A nanobody against ketosteroid isomerase, swap by swap

The starting design was a 121-residue nanobody that sat with all three of its binding loops (CDRs) against a mostly helical face of a ketosteroid isomerase from Actinomycetes. No experiment stands behind these structures or outcomes; all are computed predictions.

Target sequence: MTTPLQTLSSYNDALAAGDMDAFVALLAPEIVWHQPGSHPLSGDHTGPGAVLDLLGGFMTASAGTFQVRPTDAPRVNGDLVALPVEFSGAREGRADLAMAGTDLFRISGGLIREVWLFSADQDVENAFWA

Starting design: QVQLQESGGGLEQPGGSLRLSCATSGVTSGIYIIGWYRQAPGKQRELVATFGGFTRTDYADFVEGRFTISRDNAKNTVYLQMNGLRPEDTAVYYCHAGKGSIGSREYEEYWGQGTQVTVSS

Predicted structure:
């Protein structure tokens, strides 16, 4: 029986290793990924392919410098797991991004079914990704 | 170790077409960005087209719908179909790959040696 925390641990390990096959295997087929704000990549991304395209968009826009890392232990409430993060990146002609955020996961049956991202300063993030 | 080999460049007339190929080897999971850059004499290298993620493609504005990036995973090859060629498209075209992970600071860039595209004026 896989707990939400075990699933999140596997998710973080896959991202740290760049193991995108392992990463995709943790996503429910019906996953919805809610990207906040009003920049070109904002909105709802449905299905594992759309999630990969979202991440690819951030990597392309940042010339490969986009990163997300946990900054504290996750907090659990049933199937919901809140993970404090810092996300960062650089774009030519813009100030570097390094911003605190929270990623909220809904995890059941060993799969991530829904994700909401929260950014400490949405206006700055919108401008960075515009 | 990732290695990239371009081919398919050459001389063409305005309005003509070329298809560039980038054979990849040593590529494993972890490639997020793969695509094409170009560099004209005396100019900075500039992005032409990329794949990122699953189906996402991005094109520089100057492409104006004339070029199409595609890939054949069975052959480990990425293509740039160039139509409607113009004299200003004259440049060395480079295949580029970015390998790394979003969850760590490891990111590696790989470049091919380039293939010359010349469009007569």
């Amino acid at each position: 029986m896989t707990t939400p925390l075990q699933t999140l641990s596997s998710y973080n390990d896959a991202l740290a290793a760049g193991d995108m096959d392992a990463f995709v295997a943790l996503l429910a087929p019906e996953i919805v990924w809610h990207q906040p704000g009003s920049h070109p990549l904002s909105g709802d991304h449905t299905g594992p392919g759309a999630v990969l395209d979202l991440l690819g968009g951030f990597m392309t826009a940042s010339a490969g410098t986009f990163q997300v890392r946990p900054t504290d232990a996750p907090r659990v409430n049933g199937d919901l797991v809140a993970l404090p993060v810092e996300f960062s990146g650089a774009r030519e002609g813009r100030a570097d991004l390094a911003m605190a955020g929270t990623d909220l996961f809904r995890i059941s049956g060993g799969l991530i079914r829904e994700v909401w991202l929260f950014s400490a300063d949405q206006d700055v993030e919108n401008a960075f990704w515009a | 170790q990732v290695q990239l080999q371009e081919s398919g460049g050459g001389l063409e007339q305005p309005g003509g077409s070329l298809r560039l190929s980038c054979a990849t080897s040593g590529v494993t999971s972890g490639i997020y960005i793969i695509g094409w850059y170009r560099q004209a004499p005396g100019k900075q290298r500039e992005l032409v087209a990329t794949f990122g993620g699953f189906t996402r493609t991005d094109y520089a504005d100057f492409v104006e719908g004339r070029f199409t990036i595609s890939r054949d995973n069975a052959k480990n090859t990425v293509y740039l179909q160039m139509n409607g060629l113009r004299p200003e498209d004259t440049a060395v075209y480079y295949c580029h790959a970015g390998k790394g992970s979003i969850g760590s600071r490891e990111y590696e860039e790989y470049w091919g040696q380039g293939t010359q595209v010349t469009v007569s004026s």

Residues are numbered sequentially along each chain, not by an antibody scheme. In CDR1, Tyr32 lay against target Met20 and Met59, and Ile33 also met Met59. In CDR2, Phe54, Thr55 and Arg56 hydrogen-bonded to target Asp53. In CDR3, Ile102 nestled among target Leu55, Met59 and Phe66 and paired its backbone with that of target Val68. Each trial was made on the running best, initially this design.

In trial 1, I33L and R105N appeared beneficial to predicted binding. Binder Leu33 kept the contact with target Met59 and also reached Thr60. Binder Arg105 had rested on target Gln67, close to the like charge of Arg69, whereas neutral Asn105 only grazed Gln67. Better packing or relief of repulsion could explain the gain, and both swaps were carried forward.

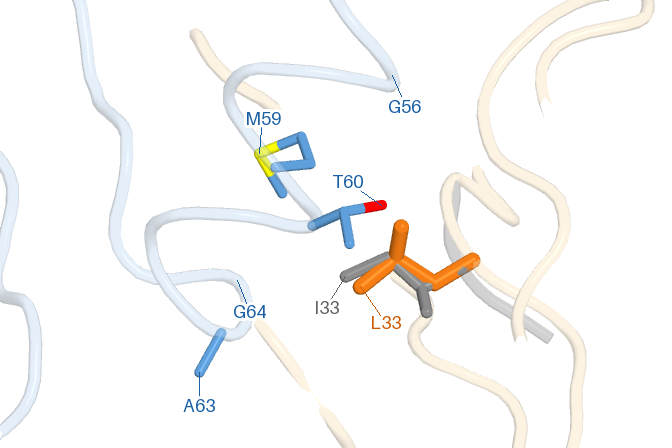
I33L beside target Met59 and Thr60, with the old side chain gray, the new one orange and target residues blue. Here and below, any dashes link polar atoms that lie close in one sampled model; the description keeps to bonds found in a majority of the models.

In trial 2, after Y32W and I102P, predicted binding improved. Where binder Tyr32 had touched target Met20 and Met59, Trp32 spread over Leu15, Met20, Leu52 and Leu55 and hydrogen-bonded to the Gly18 backbone. An indole plausibly suits this patch, offering a broad nonpolar face and an NH donor. Binder Pro102 packed less widely than isoleucine but retained target Leu55, Met59, Phe66 and the Val68 backbone bond. Nearby, binder Ser101 and Gly103 lost bonds to target Ala16 and Leu15, respectively. Both swaps were kept.

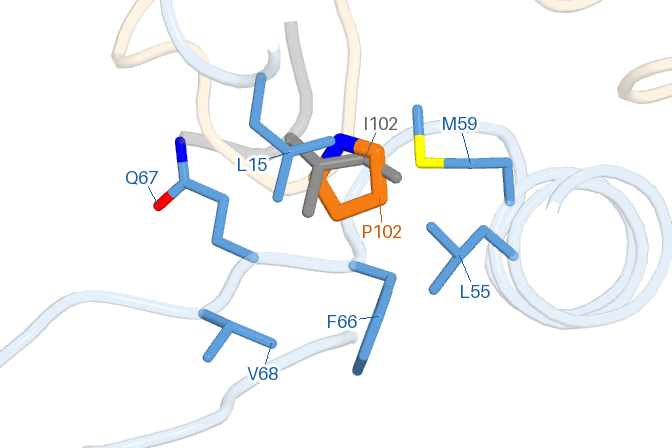
I102P among target Leu55, Met59, Phe66 and Val68.

In trial 3, as a result of F54R, Y107H and E109D, predicted affinity was gained. Binder Phe54 had lain on target Gly49 and Leu52. Arg54 lay along Met20 and Leu52 and formed a salt bridge with target Asp21, using both its nonpolar stem and its charged tip, although binder residues 54 and 55 lost their backbone bonds to target Asp53. Binder His107 traded tyrosine's packing on target Met59 and Gly64 for a hydrogen bond to the Gly64 backbone. Binder residue 109 had no lasting contact either way. The new polar contacts seemed the likeliest help, and all three swaps entered the running best.

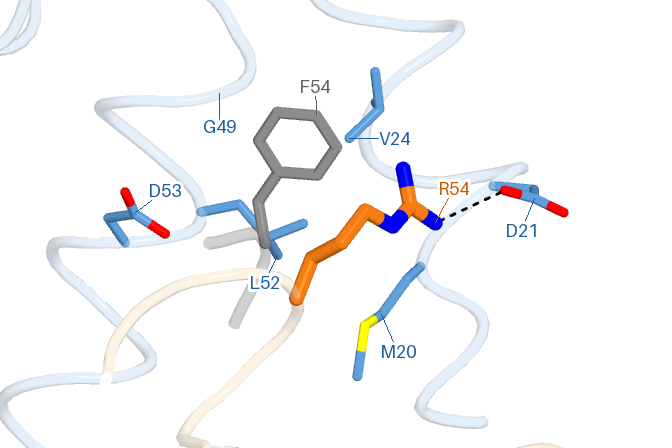
F54R near target Met20, Asp21 and Leu52.

Carrying W32Y, S101P and P102I in trial 4, the binder was predicted to bind far worse than the running best. Its Tyr32 lacked tryptophan's reach to target Leu15, Gly18 and Leu52. Binder Pro101, which cannot donate a hydrogen bond, touched target Gly18 instead of bonding to Leu15, and Ile102 lacked the bond to target Val68. The salt bridge also vanished, so the damage seemed to spread beyond the swapped residues.

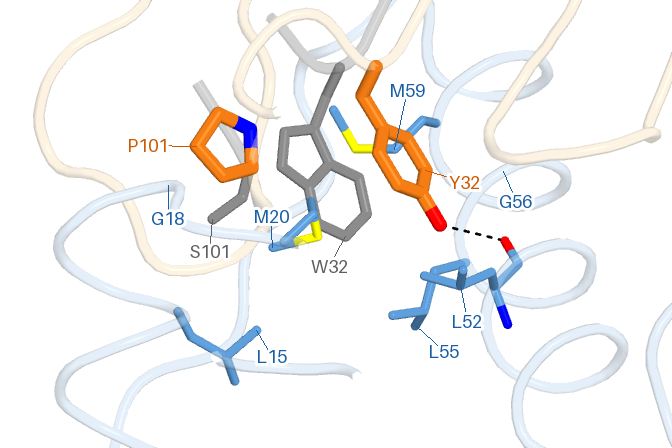
W32Y and S101P near target Leu15, Gly18 and Met20.

In trial 5, F51T, R56S and S101K greatly weakened modelled binding. Binder residue 51 only brushed target Thr60 before and after. Short Ser56 touched that threonine but gave up arginine's hold on target Asp53 and Gly57, while binder Lys101 exchanged the bond to target Leu15 for packing on Ala17 and Gly18. The binder shifted, and its Trp32 left target Gly18 and Met20. None of these swaps was kept.

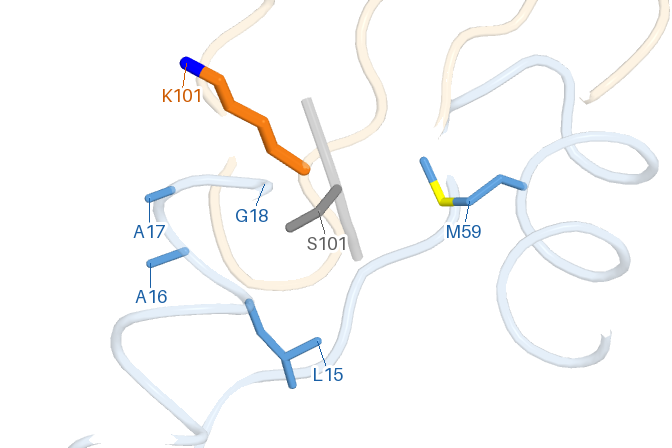
S101K beside target Leu15, Ala17 and Gly18.

In trial 6, the W32Y and H107Y swaps sharply reduced predicted affinity and were dropped. Both tyrosines found packing, including on target Met59, but the hydrogen bonds to the target backbone at Gly18 and Gly64 were gone, as was binder Arg54's salt bridge. Aromatic packing apparently could not replace those directional contacts.

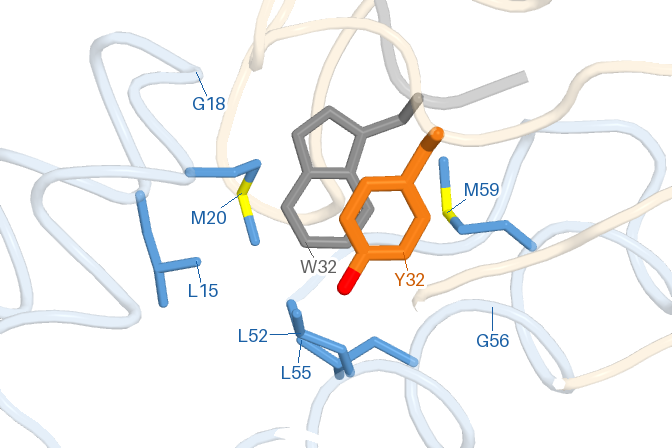
W32Y among target Gly18, Met20, Leu55 and Met59.

In trial 7, G52I and R56S appeared highly detrimental to predicted binding, and the binder could not be placed reliably. Its Gly52 had skimmed the target helix at Gly56 and Thr60, perhaps leaving no room for a branched side chain. Serine also removed the long arm that had lain on target Asp53 and Gly57. The running best stood.

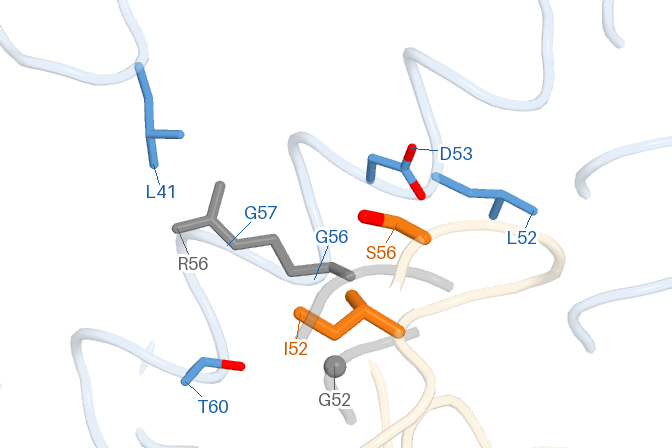
G52I and R56S near target Asp53, Gly56, Gly57 and Thr60.

In trial 8, after W32F, R56H and S101I, computed binding was much reduced. Of the target, binder Phe32 touched only Met59. Binder His56 hydrogen-bonded to target Asp53, and Ile101 took over target Leu15, Gly18 and Met20, formerly covered by the tryptophan. The pose moved and the salt bridge broke, losses that the new contacts apparently did not repay. The variant was discarded.

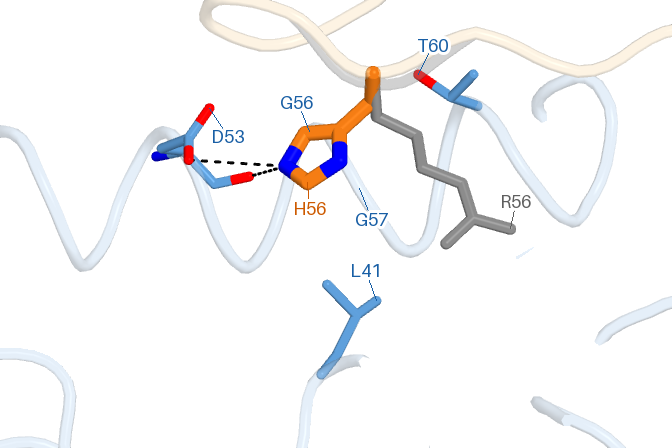
R56H near target Asp53, Gly57 and Thr60, with the old binder laid onto the new pose.

In trial 9, as a result of R54K, T55D and H107Y, much predicted affinity was lost, and the swaps were set aside. No dependable pose emerged. Binder Thr55 had hydrogen-bonded to target Asp53, so an aspartate there may have set two negative charges together. The contacts of binder Arg54 and His107 were at stake too, which left the cause uncertain.

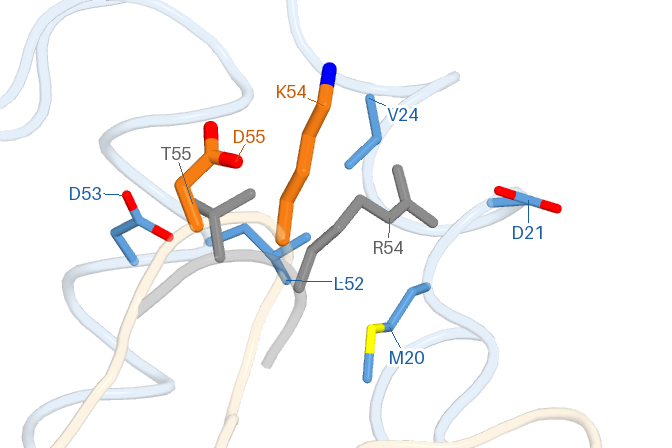
R54K and T55D near target Asp21 and Asp53, overlaid on the earlier design's pose.

Carrying G30M and G52Q in trial 10, the binder was expected to bind far worse than the running best, and its placement was uncertain. Its Gly30 had lightly touched target Ala17 and Gly18, and its Gly52 the target helix. As in trial 7, crowding at binder position 52 was plausible, though neither trial isolated it.

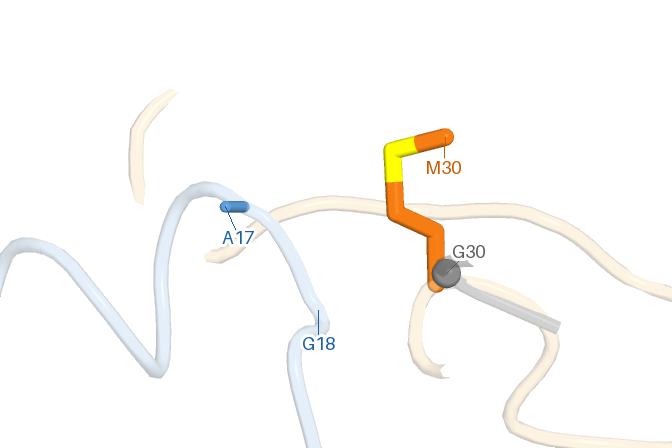
G30M beside target Ala17 and Gly18, overlaid on the earlier design's pose.

In trial 11, W32N and T55P severely weakened predicted binding, gave no trustworthy pose and were not kept. Small, polar asparagine probably could not cover the target's leucines and Met20 as tryptophan had, and proline lacked the hydroxyl with which binder Thr55 could bond to target Asp53.

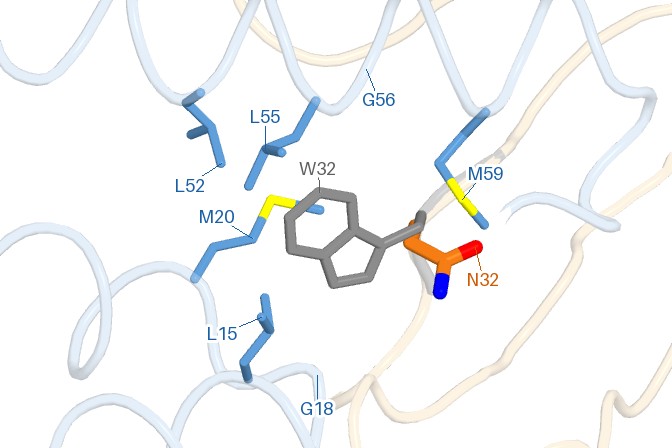
W32N near target Leu15, Met20 and Leu52, overlaid on the earlier design's pose.

In trial 12, the P102I and H107M swaps greatly reduced computed affinity and were rejected. Binder Ile102 kept the bond to target Val68 and packed more widely than proline, so its own contacts did not explain the drop. Binder Met107 touched target Gly64 without bonding to it, and Trp32 lost its hold on target Gly18. Either change may have mattered.

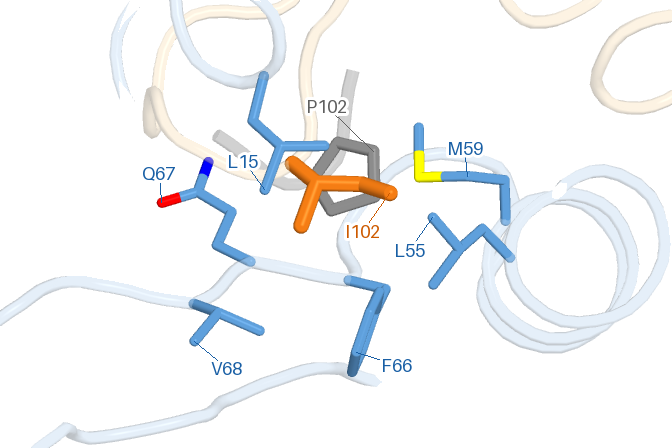
P102I among target Leu15, Phe66, Gln67 and Val68.

In trial 13, R54M and P102S appeared very damaging to predicted binding, and no pose could be trusted. Uncharged methionine could not replace the salt bridge to target Asp21, and serine offered little of proline's nonpolar surface to target Leu55, Met59 and Phe66. Two anchors were probably weakened together, and the running best remained.

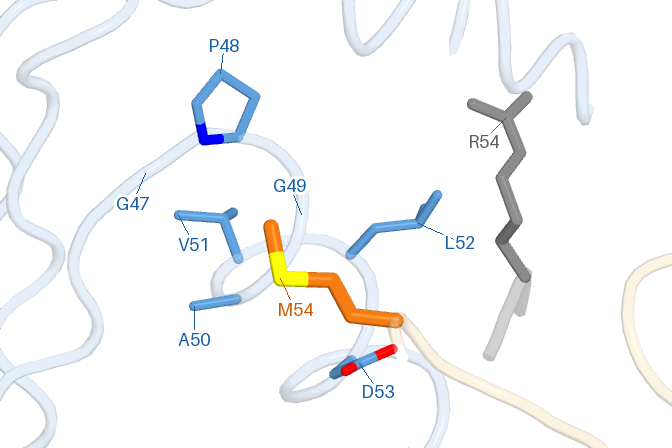
R54M near target Gly49, Leu52 and Asp53, overlaid on the earlier design's pose.

In trial 14, after S101I and P102Y, modelled binding fell steeply. Binder Ile101 rested on target Ala16 without serine's bond to Leu15. Binder Tyr102 left target Met59 and paired its backbone with Ala16, while the bond to target Val68 passed to binder Gly103. The bulkier residues seemed to have pushed CDR3 out of register, and neither was retained.

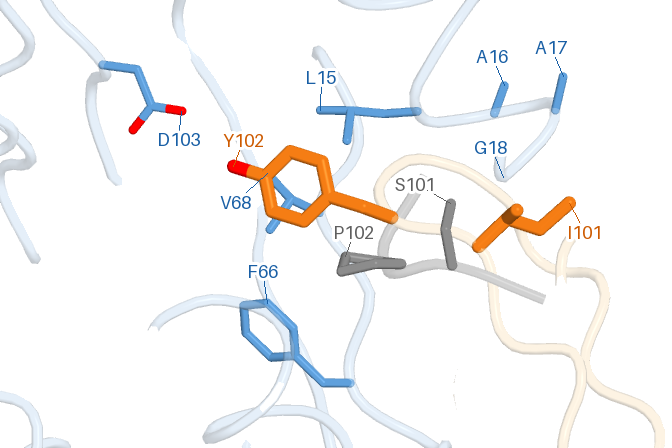
S101I and P102Y near target Leu15, Ala16, Phe66 and Val68.

In trial 15, as a result of L33V and G103I, a great deal of predicted affinity was lost. Binder Val33 touched target Met59, Thr60 and Ala63, as leucine did in the running best. Binder Ile103 pressed on target Asn12, Leu15 and Ala16, where glycine had made little contact. That bulk may have disturbed the other loops, since binder Trp32 lost target Gly18 and Arg54 lost target Met20. Both swaps were dropped.

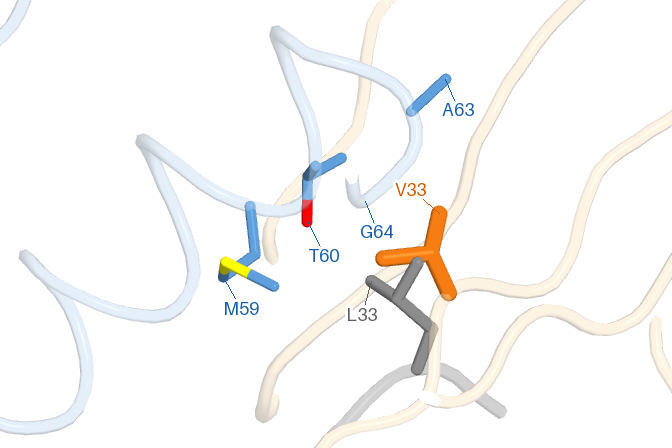
L33V beside target Met59, Thr60 and Ala63.

Carrying L33T, T55M and R56L in trial 16, the binder was predicted to bind far worse than the running best and had no convincing pose. A polar residue replaced the leucine that had faced target Met59, and nonpolar residues replaced the pair that had faced target Asp53. Both patches were probably left with less suitable partners.

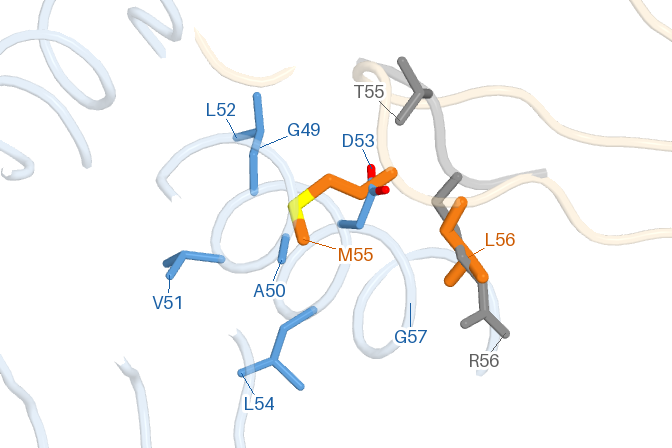
T55M and R56L near target Asp53 and Gly57, overlaid on the earlier design's pose.

In trial 17, G30R and R54H weakened predicted binding, though less severely than the preceding losses. Binder Arg30 packed against target Ala17 and Gly18, which glycine had only grazed, and bonded to the Ala17 backbone. Binder His54 sat on target Gly49 and Leu52, much as the original phenylalanine had. Losing the salt bridge, along with binder Asp58's bond to target Thr60, may have outweighed the gains, and the swaps were not kept.

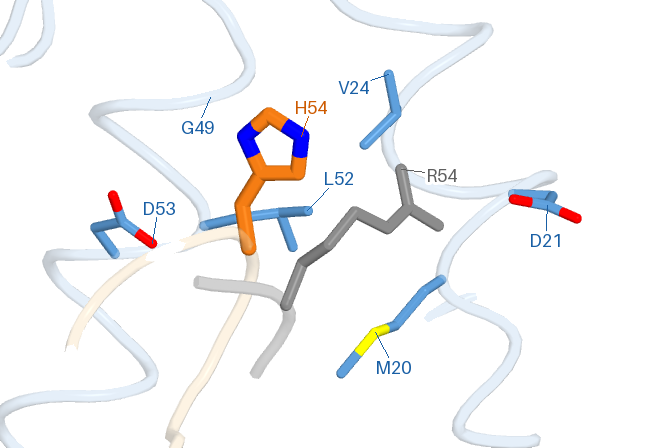
R54H near target Asp21, Gly49 and Leu52.

The best design overall came from trial 3. It carried Y32W, I33L, F54R, I102P, R105N, Y107H and E109D, had a confidently modelled interface, and was predicted to bind far better than the start.

Final design: QVQLQESGGGLEQPGGSLRLSCATSGVTSGIWLIGWYRQAPGKQRELVATFGGRTRTDYADFVEGRFTISRDNAKNTVYLQMNGLRPEDTAVYYCHAGKGSPGSNEHEDYWGQGTQVTVSS

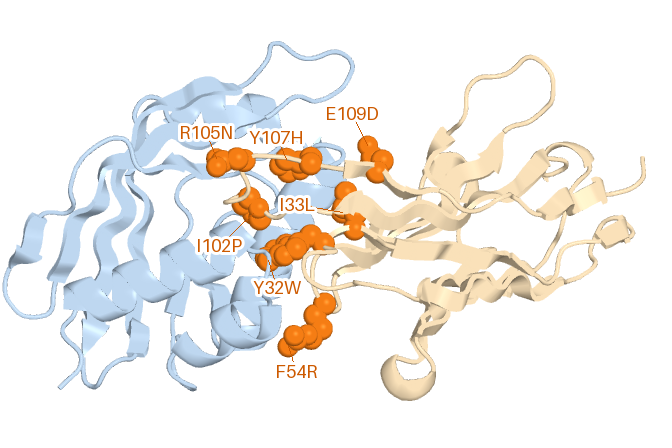
The whole final complex, with the target pale blue, the binder pale orange and side chains that differ from the start as orange spheres.

Because swaps always came in groups, the preferences at single positions are inferences. The predictions favored tryptophan at binder position 32, covering the target's leucine and methionine patch while bonding to Gly18, with leucine at 33 and compact proline at 102 packing around target Met59. They favored arginine at binder position 54 to reach target Asp21, polar Thr55 and Arg56 facing target Asp53, and the hydrogen-bond donors Ser101 and His107 for the target backbone at Leu15 and Gly64.

The predictions disfavored designs with a smaller residue at binder position 32, bulk in place of binder Gly52 or Gly103, or acidic or nonpolar replacements facing target Asp53. Extra contacts did not pay when the established ones, especially those of binder Trp32 and Arg54, were lost in exchange.